Client: What surface does this nanobody cover on its target, a secreted Streptomyces protein?

The target: MPKFTAGRAVAAAAAAFGLVIAAQGTAPAAPKPIEATFGGHGEWNPDPYGGIPGDSIRACDTTADGWGIEVKLDIGRDGTWDRTASTRGHDSPYCSPWKSGNIKEGTPVSIQVANVSGGVAYPKGSLLLSHA

The starting binder: EVKLVESGGGLVQPGGSLRLSCAASGRISSFDFMGWYRQTPGKQRDLVAGILDGGITPYGDSVKGRFTISRDNTKNTVYLQMNSLKPEDTAVYYCAAVIYDDEVLAPIRYWGQGTQVTVSS

Folding the sequences together gives this model.
Amino acid sequence: MPKFTAGRAVAAAAAAFGLVIAAQGTAPAAPKPIEATFGGHGEWNPDPYGGIPGDSIRACDTTADGWGIEVKLDIGRDGTWDRTASTRGHDSPYCSPWKSGNIKEGTPVSIQVANVSGGVAYPKGSLLLSHA
Amino acid sequence: EVKLVESGGGLVQPGGSLRLSCAASGRISSFDFMGWYRQTPGKQRDLVAGILDGGITPYGDSVKGRFTISRDNTKNTVYLQMNSLKPEDTAVYYCAAVIYDDEVLAPIRYWGQGTQVTVSS
């Protein structure tokens, strides 16, 4: 089952709510997965959902390969990373705690998911442009 | 429209070797990532080995030192040489390729159909 569409588990949830995407115009969305180039993904949760605070990021590493996942958040898209979630120092599989903090509603953000190992980062991966 | 075609799977005794190949066809001159994943029933796919644009080659810890990934850039083909095979290496092996799409600012991920590798006496 390809993990990169989150679609098998999300398809089951999307199949359970498959009709629902068309019917739920403003309902709160589950955290958004952001695939890394390999071996994991990040998540972005703009609004509170299921006990997860809003404005939160998380990194998830799915493969024991000596590489981890880092998720970085740029608040205001000013070129400075303001918040980082990381799987460094943990064996796969592992998801970091949610990294939270209130951001003024509507603030533009960008979220980058990178593969990391030691001092090396491979940042050519998913970039999500979103709002808090 | 990219297609990935795997070959080289099969049945082999413990300690044996296999070489998988994955040929990409379509109008793609290069990939940001090509590699191999494997999956056993009831588990998610795990990265076995990959080649990144720029030549970095991540390996899964359980195969490092036994498996070698290589790439023929002239054919858009990636190979996985699997030596010292163990029963634990039994899985369906999937070729994967990624290209970053500058229009949508997101990776496009392609999968092969998978090839079975079985290591048993």

Consultant: Mostly loops, displaying aromatic and charged side chains. The target's Phe38 and Trp67 meet CDR2, its Lys124 meets CDR1 and CDR3, and its Ala36 and Thr37 offer their backbone to CDR3. Numbering is sequential along each chain. Every structure and binding effect here is computed, not measured.

Client: What comes of giving the binder glutamine in place of Phe33 and tryptophan in place of both Leu52 and Pro58?

Consultant: The variant is predicted to bind worse. All three original residues rest against the target's Phe38, so remodelling them together may spoil that fit. The variant has no reliable pose to confirm this.

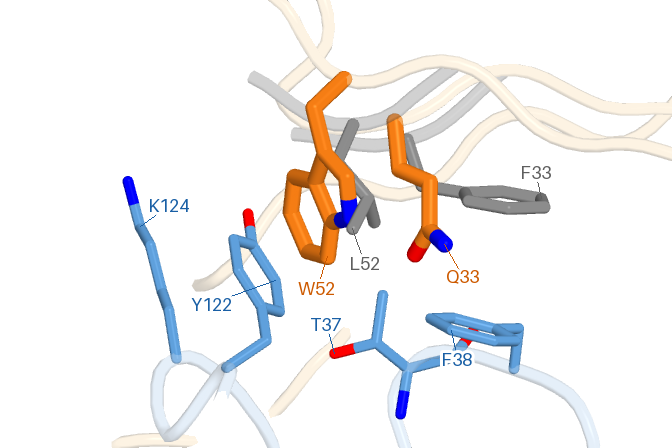
Tryptophan in place of Leu52 and glutamine in place of Phe33 are overlaid on the earlier pose near target Phe38 and Tyr122, with old side chains gray, new ones orange and target residues blue. These views use one predicted model apiece and draw its polar contacts as dashes; the text goes by what most predictions agree on, which may be fewer bonds.

Client: And glycine in place of Asp53, with leucine in place of Pro107?

Consultant: Predicted binding is stronger, making this the baseline. The binder shifts, and CDR3's Leu107 lies against target Ala36 and Gly125, whereas proline met Ser126. In CDR2, position 53 only grazes the target either way. Leucine's reach may help, but neither replacement is tested alone.

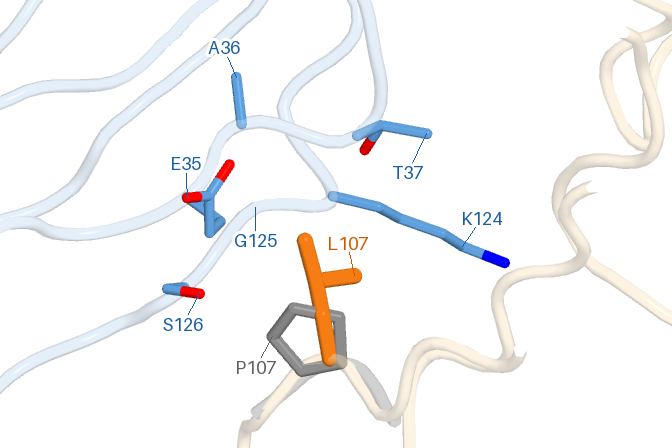
Leucine in place of Pro107 appears near target Ala36, Gly125 and Ser126, with the old binder overlaid on the new pose.

Client: What about glutamate in place of Asp32 and proline in place of Phe33, in CDR1?

Consultant: That is predicted to bind worse. Position 32 loses its salt bridge to target Lys124 and backbone hydrogen bond to target Tyr122, while proline keeps target Thr37 but misses Phe38. The shifted pose adds contacts elsewhere, apparently without compensating.

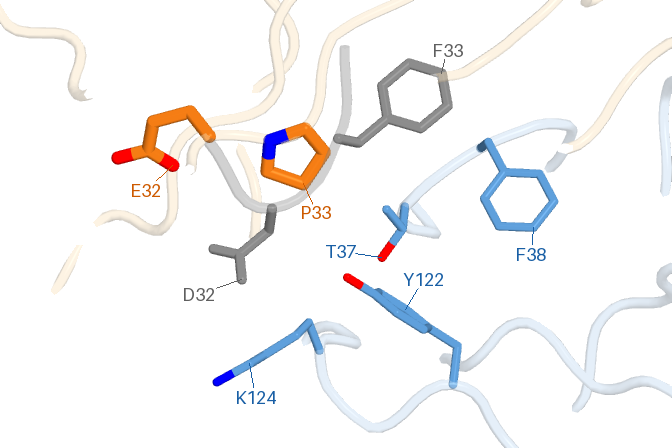
Glutamate in place of Asp32 and proline in place of Phe33 appear with target Thr37, Phe38 and Lys124.

Client: Leucine in place of Asp32, isoleucine in place of Glu103 and aspartate in place of Arg109?

Consultant: Predicted binding is far weaker, with no dependable pose. Arg109 hydrogen-bonds to the backbone of target Ala36 and Thr37, and aspartate's side chain cannot donate such bonds. Leucine likewise cannot form Asp32's salt bridge.

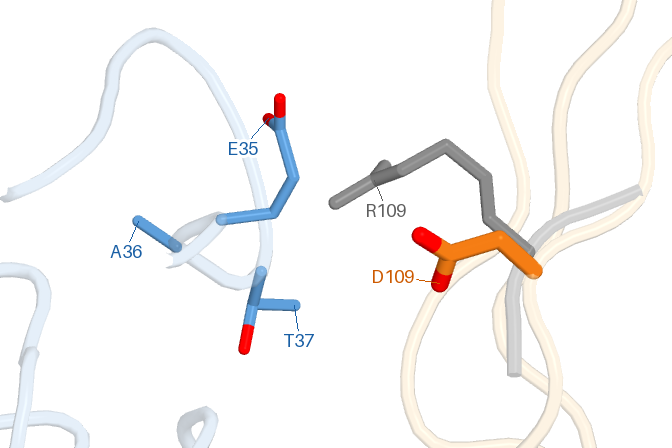
Aspartate in place of Arg109 is overlaid on the earlier pose beside target Glu35, Ala36 and Thr37.

Client: Glutamate in place of Val104 and tryptophan in place of Arg109?

Consultant: This variant is predicted to bind far worse, and its placement is uncertain. Val104 has no steady contact to lose, so suspicion falls on removing arginine's hydrogen-bonding group.

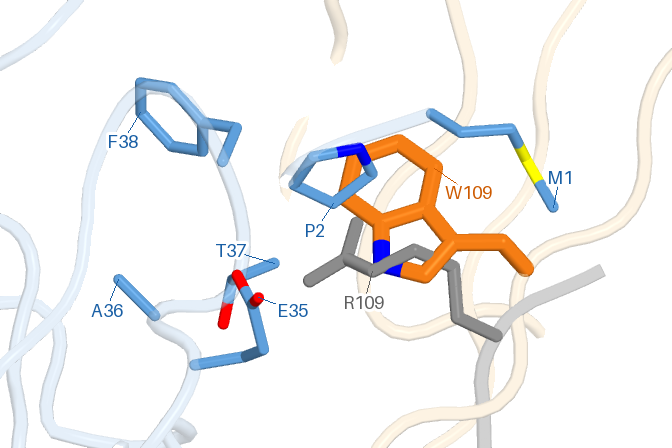
Tryptophan in place of Arg109 appears with target Glu35, Ala36 and Thr37.

Client: Serine in place of Phe33, tryptophan in place of Glu103 and phenylalanine in place of Ala106?

Consultant: Predicted binding is much weaker. Serine removes the ring lying against target Thr37 and Phe38, while two CDR3 positions without steady contacts become bulky. With no trustworthy pose, the cause stays open.

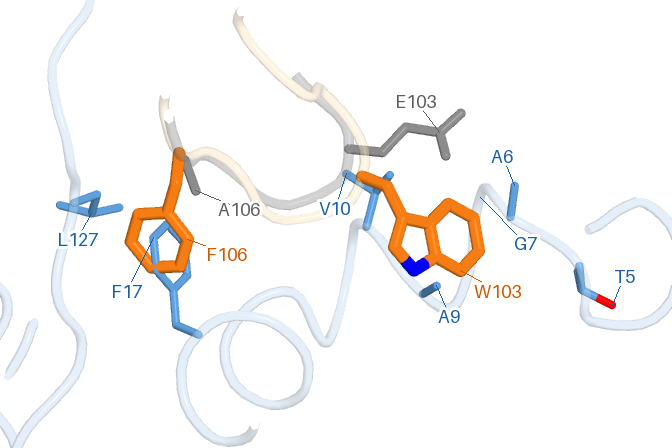
Tryptophan in place of Glu103 and phenylalanine in place of Ala106 are overlaid on the earlier pose near target Phe17 and Leu127.

Client: How about threonine in place of Phe33, phenylalanine in place of Glu103 and valine in place of Ala106?

Consultant: It is predicted to bind worse. Threonine keeps target Thr37 but loses Phe38, and neither new CDR3 residue engages. The binder shifts and its Asp32 loses the bonds to target Tyr122 and Lys124, which may explain the decline.

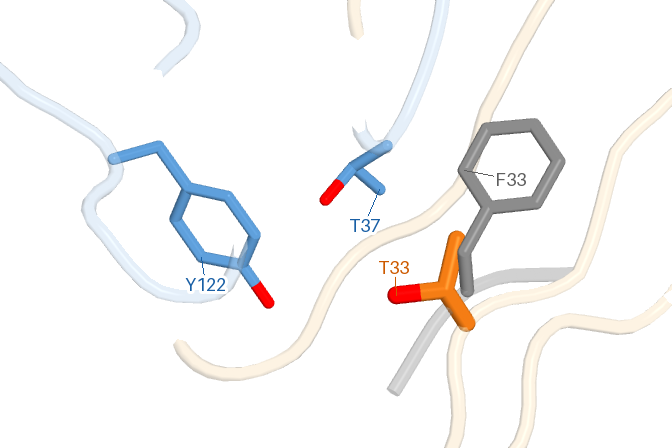
Threonine in place of Phe33 appears near target Thr37 and Tyr122, with the old binder overlaid on the new pose.

Client: Tryptophan in place of Leu52, valine in place of Ala106 and serine in place of Arg109?

Consultant: Predicted binding is far weaker, and no clear pose emerges. Serine is probably too short for arginine's bonds to the target backbone, and tryptophan may crowd leucine's spot against target Phe38 and Tyr122.

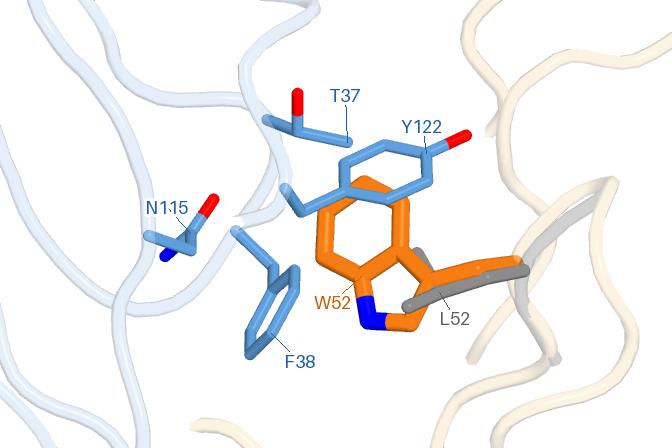
Tryptophan in place of Leu52 is overlaid on the earlier pose near target Phe38, Asn115 and Tyr122.

Client: Tyrosine in place of Leu52, valine in place of Glu103 and tryptophan in place of Val104?

Consultant: The combination is predicted to bind much worse. Of the originals, only Leu52 steadily touches the target. Burying tyrosine's hydroxyl could be costly, or CDR3 could change shape; the pose is too uncertain to tell.

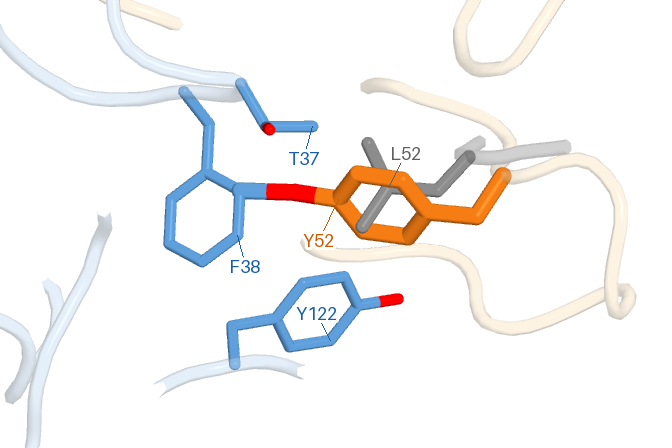
Tyrosine in place of Leu52 appears with target Thr37, Phe38 and Tyr122.

Client: Phenylalanine in place of Leu52, valine in place of Gly55 and proline in place of Tyr100?

Consultant: Predicted binding is far weaker, without a reliable pose. Leu52's contacts and Tyr100's hold on target Lys124 are both at stake. Removing glycine and adding proline also restrict the backbone, possibly distorting both loops.

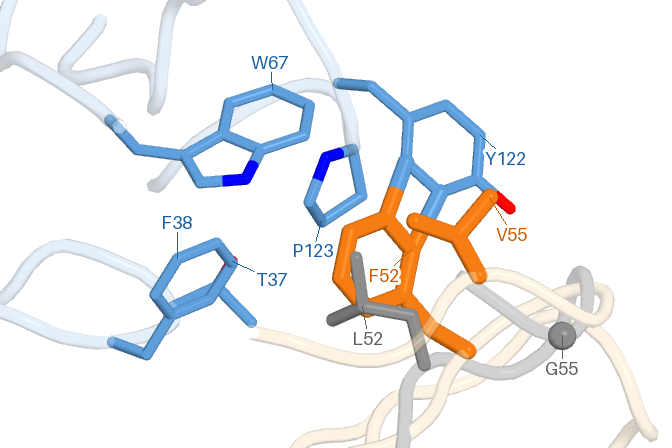
Phenylalanine in place of Leu52 and valine in place of Gly55 appear with target Phe38, Trp67 and Tyr122.

Client: Glutamate in place of both Asp32 and Tyr100, with methionine in place of Pro58?

Consultant: That is predicted to bind worse. Asp32 and Tyr100 flank target Lys124, and Pro58 meets target Phe38 and Trp67. Extra negative charge may be a poor substitute for tyrosine's packing, though the new contacts are unresolved.

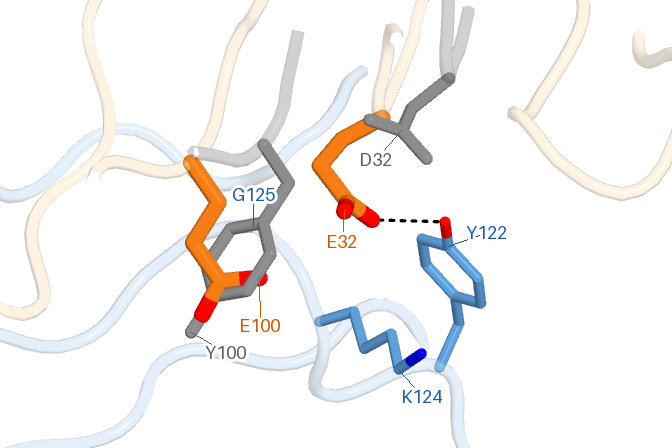
Glutamates in place of Asp32 and Tyr100 appear with target Tyr122, Lys124 and Gly125.

Client: Serine in place of Leu52, and leucine in place of both Pro58 and Asp102?

Consultant: Predicted binding is much weaker, and the binder cannot be placed reliably. Asp102 has no steady contact in the baseline. Small, polar serine plausibly leaves target Phe38 less covered.

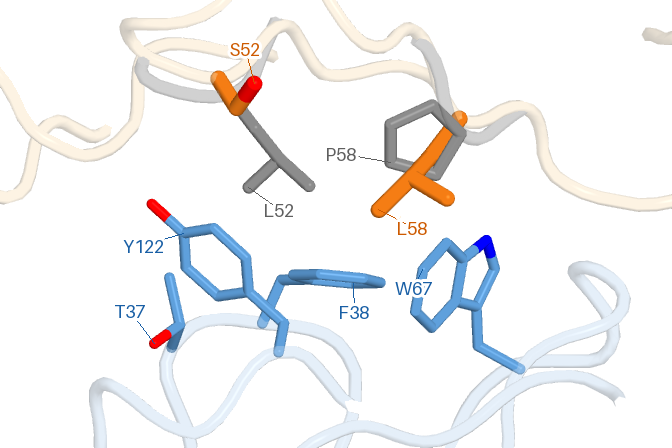
Serine in place of Leu52 and leucine in place of Pro58 are overlaid on the earlier pose near target Phe38 and Trp67.

Client: Alanine in place of Phe33, glycine in place of Leu105 and threonine in place of Ile108?

Consultant: This variant is predicted to bind better and becomes the baseline. Where Leu105 only brushes target Leu127, glycine makes a backbone-to-backbone hydrogen bond with it, perhaps because flexibility lets CDR3 approach that strand. Ala33 merely grazes target Thr37, so the ring is dispensable in this combination, and position 108 stays unengaged.

In the shifted pose, binder Gly53 and Ile56 gain target Tyr122, and binder Tyr100 hydrogen-bonds to target Thr37. Meanwhile, Asp32 loses its bond to target Tyr122, and Leu107 leaves target Gly125.

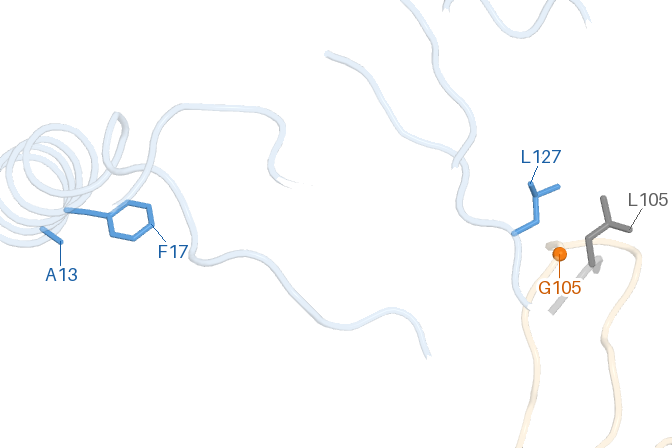
Glycine in place of Leu105 appears with target Phe17 and Leu127.

Client: Tyrosine in place of Pro58, and tryptophan in place of both Asp102 and Arg109?

Consultant: Predicted binding is far weaker, with no settled pose. The baseline's Arg109 now also forms a salt bridge with target Glu35, which neutral tryptophan cannot supply. Added bulk near target Phe38 and Lys124 may contribute.

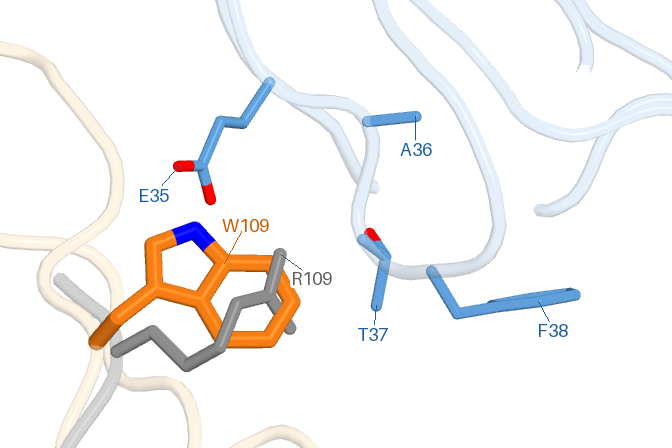
Tryptophan in place of Arg109 is overlaid on the earlier pose beside target Glu35, Ala36 and Thr37.

Client: Aspartate in place of Gly53, valine in place of Tyr100 and leucine in place of Gly105?

Consultant: It is predicted to bind worse. Aspartate gains a salt bridge to target Lys124, and leucine lies against target Leu127 and Leu129. However, the three positions lose their respective hydrogen bonds to target Tyr122, Thr37 and Leu127, which seem to matter more.

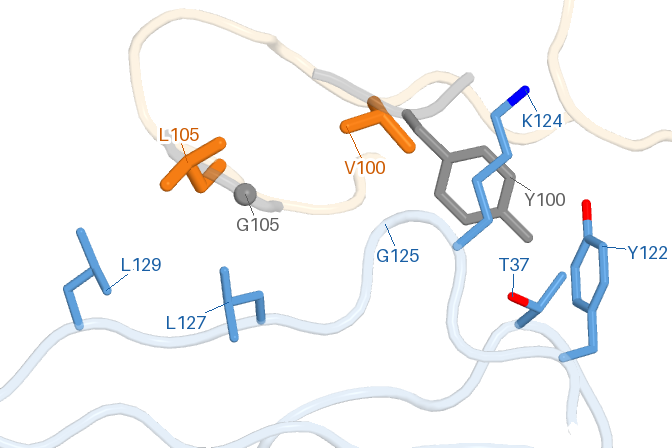
Valine in place of Tyr100 and leucine in place of Gly105 appear with target Thr37, Lys124, Leu127 and Leu129.

Client: Methionine in place of Asp32, histidine in place of Tyr59 and leucine in place of Tyr100?

Consultant: Predicted binding is much weaker. Asp32 and Tyr59 only skim the target in this baseline, while Tyr100 engages target Thr37, Lys124 and Gly125. Leucine may fit there poorly, but no dependable pose shows it.

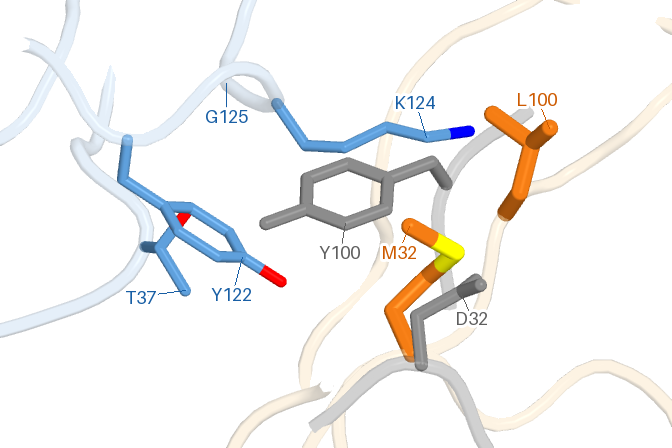
Leucine in place of Tyr100 and methionine in place of Asp32 are overlaid on the earlier pose near target Thr37, Tyr122 and Lys124.

Client: Phenylalanine in place of Leu52, and isoleucine in place of both Pro58 and Tyr100?

Consultant: Predicted binding is stronger, and this becomes the baseline. Phe52 keeps target Phe38 and trades Tyr122 for Thr37, Trp67 and Asn115. Ile58 reaches beyond target Phe38 to Asp65 and Trp67. Larger nonpolar side chains plausibly cover this aromatic patch more fully.

Ile100 loses the hydrogen bond to target Thr37 but gains a backbone bond to target Lys124 and contact with Ser126. Elsewhere, binder Lys64 bonds to target Asp65's backbone, while Gly53 loses its bond. Phe52 also occurs in a variant predicted to bind far worse, so the credit belongs to the combination.

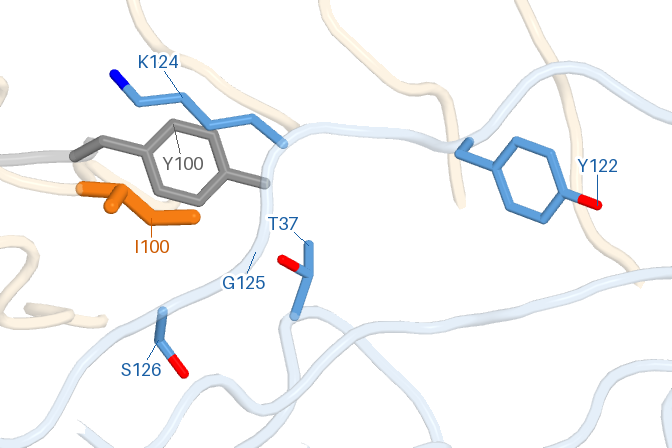
Isoleucine in place of Tyr100 appears with target Lys124, Gly125 and Ser126.

Client: Threonine in place of Val98 and histidine in place of Arg109?

Consultant: The pair is predicted to bind far worse, with uncertain placement. Threonine adds polarity where valine meets target Thr37. Histidine, shorter than arginine and mostly neutral, probably cannot engage both target Glu35 and the adjoining backbone.

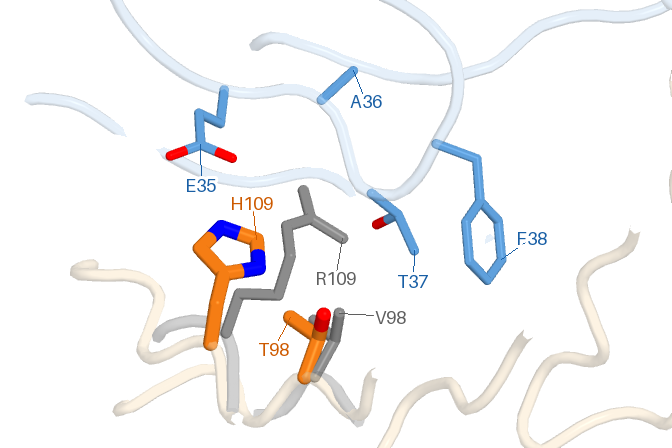
Threonine in place of Val98 and histidine in place of Arg109 are overlaid on the earlier pose near target Glu35, Ala36 and Thr37.

Client: Which design is best overall?

Consultant: The one carrying Ala33, Phe52, Gly53, Ile58, Ile100, Gly105, Leu107 and Thr108. It is predicted to bind far better than the start, with a confidently modelled interface.

Its sequence: EVKLVESGGGLVQPGGSLRLSCAASGRISSFDAMGWYRQTPGKQRDLVAGIFGGGITIYGDSVKGRFTISRDNTKNTVYLQMNSLKPEDTAVYYCAAVIIDDEVGALTRYWGQGTQVTVSS

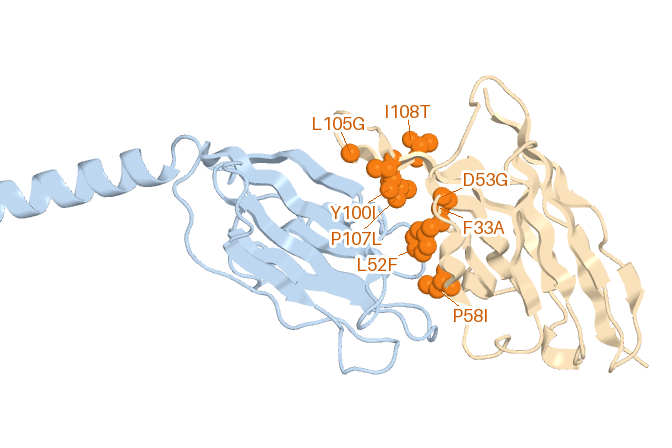
The final complex shows the target in pale blue and the binder in pale orange, with changed side chains as orange spheres.

Client: So what does this target want from a binder?

Consultant: The predictions favor nonpolar cover over target Phe38 and Trp67, from binder Phe52 and Ile58 alongside Leu47 and Ile56. Along target Lys124 to Leu127, they favor isoleucine at binder position 100, leucine at 107 and a backbone-bonding glycine at 105. Complementary charges complete the interface: binder Asp32 and Asp102 pair with target Lys124, and binder Arg109 holds target Glu35 and the neighboring backbone.

They disfavor replacing Arg109, since every variant doing so is predicted to bind far worse. Variants with tryptophan, tyrosine or serine at binder position 52, or new aromatic residues at 102 to 104 or 106, also fare poorly. All replacements come in groups, so each single-position preference remains an inference.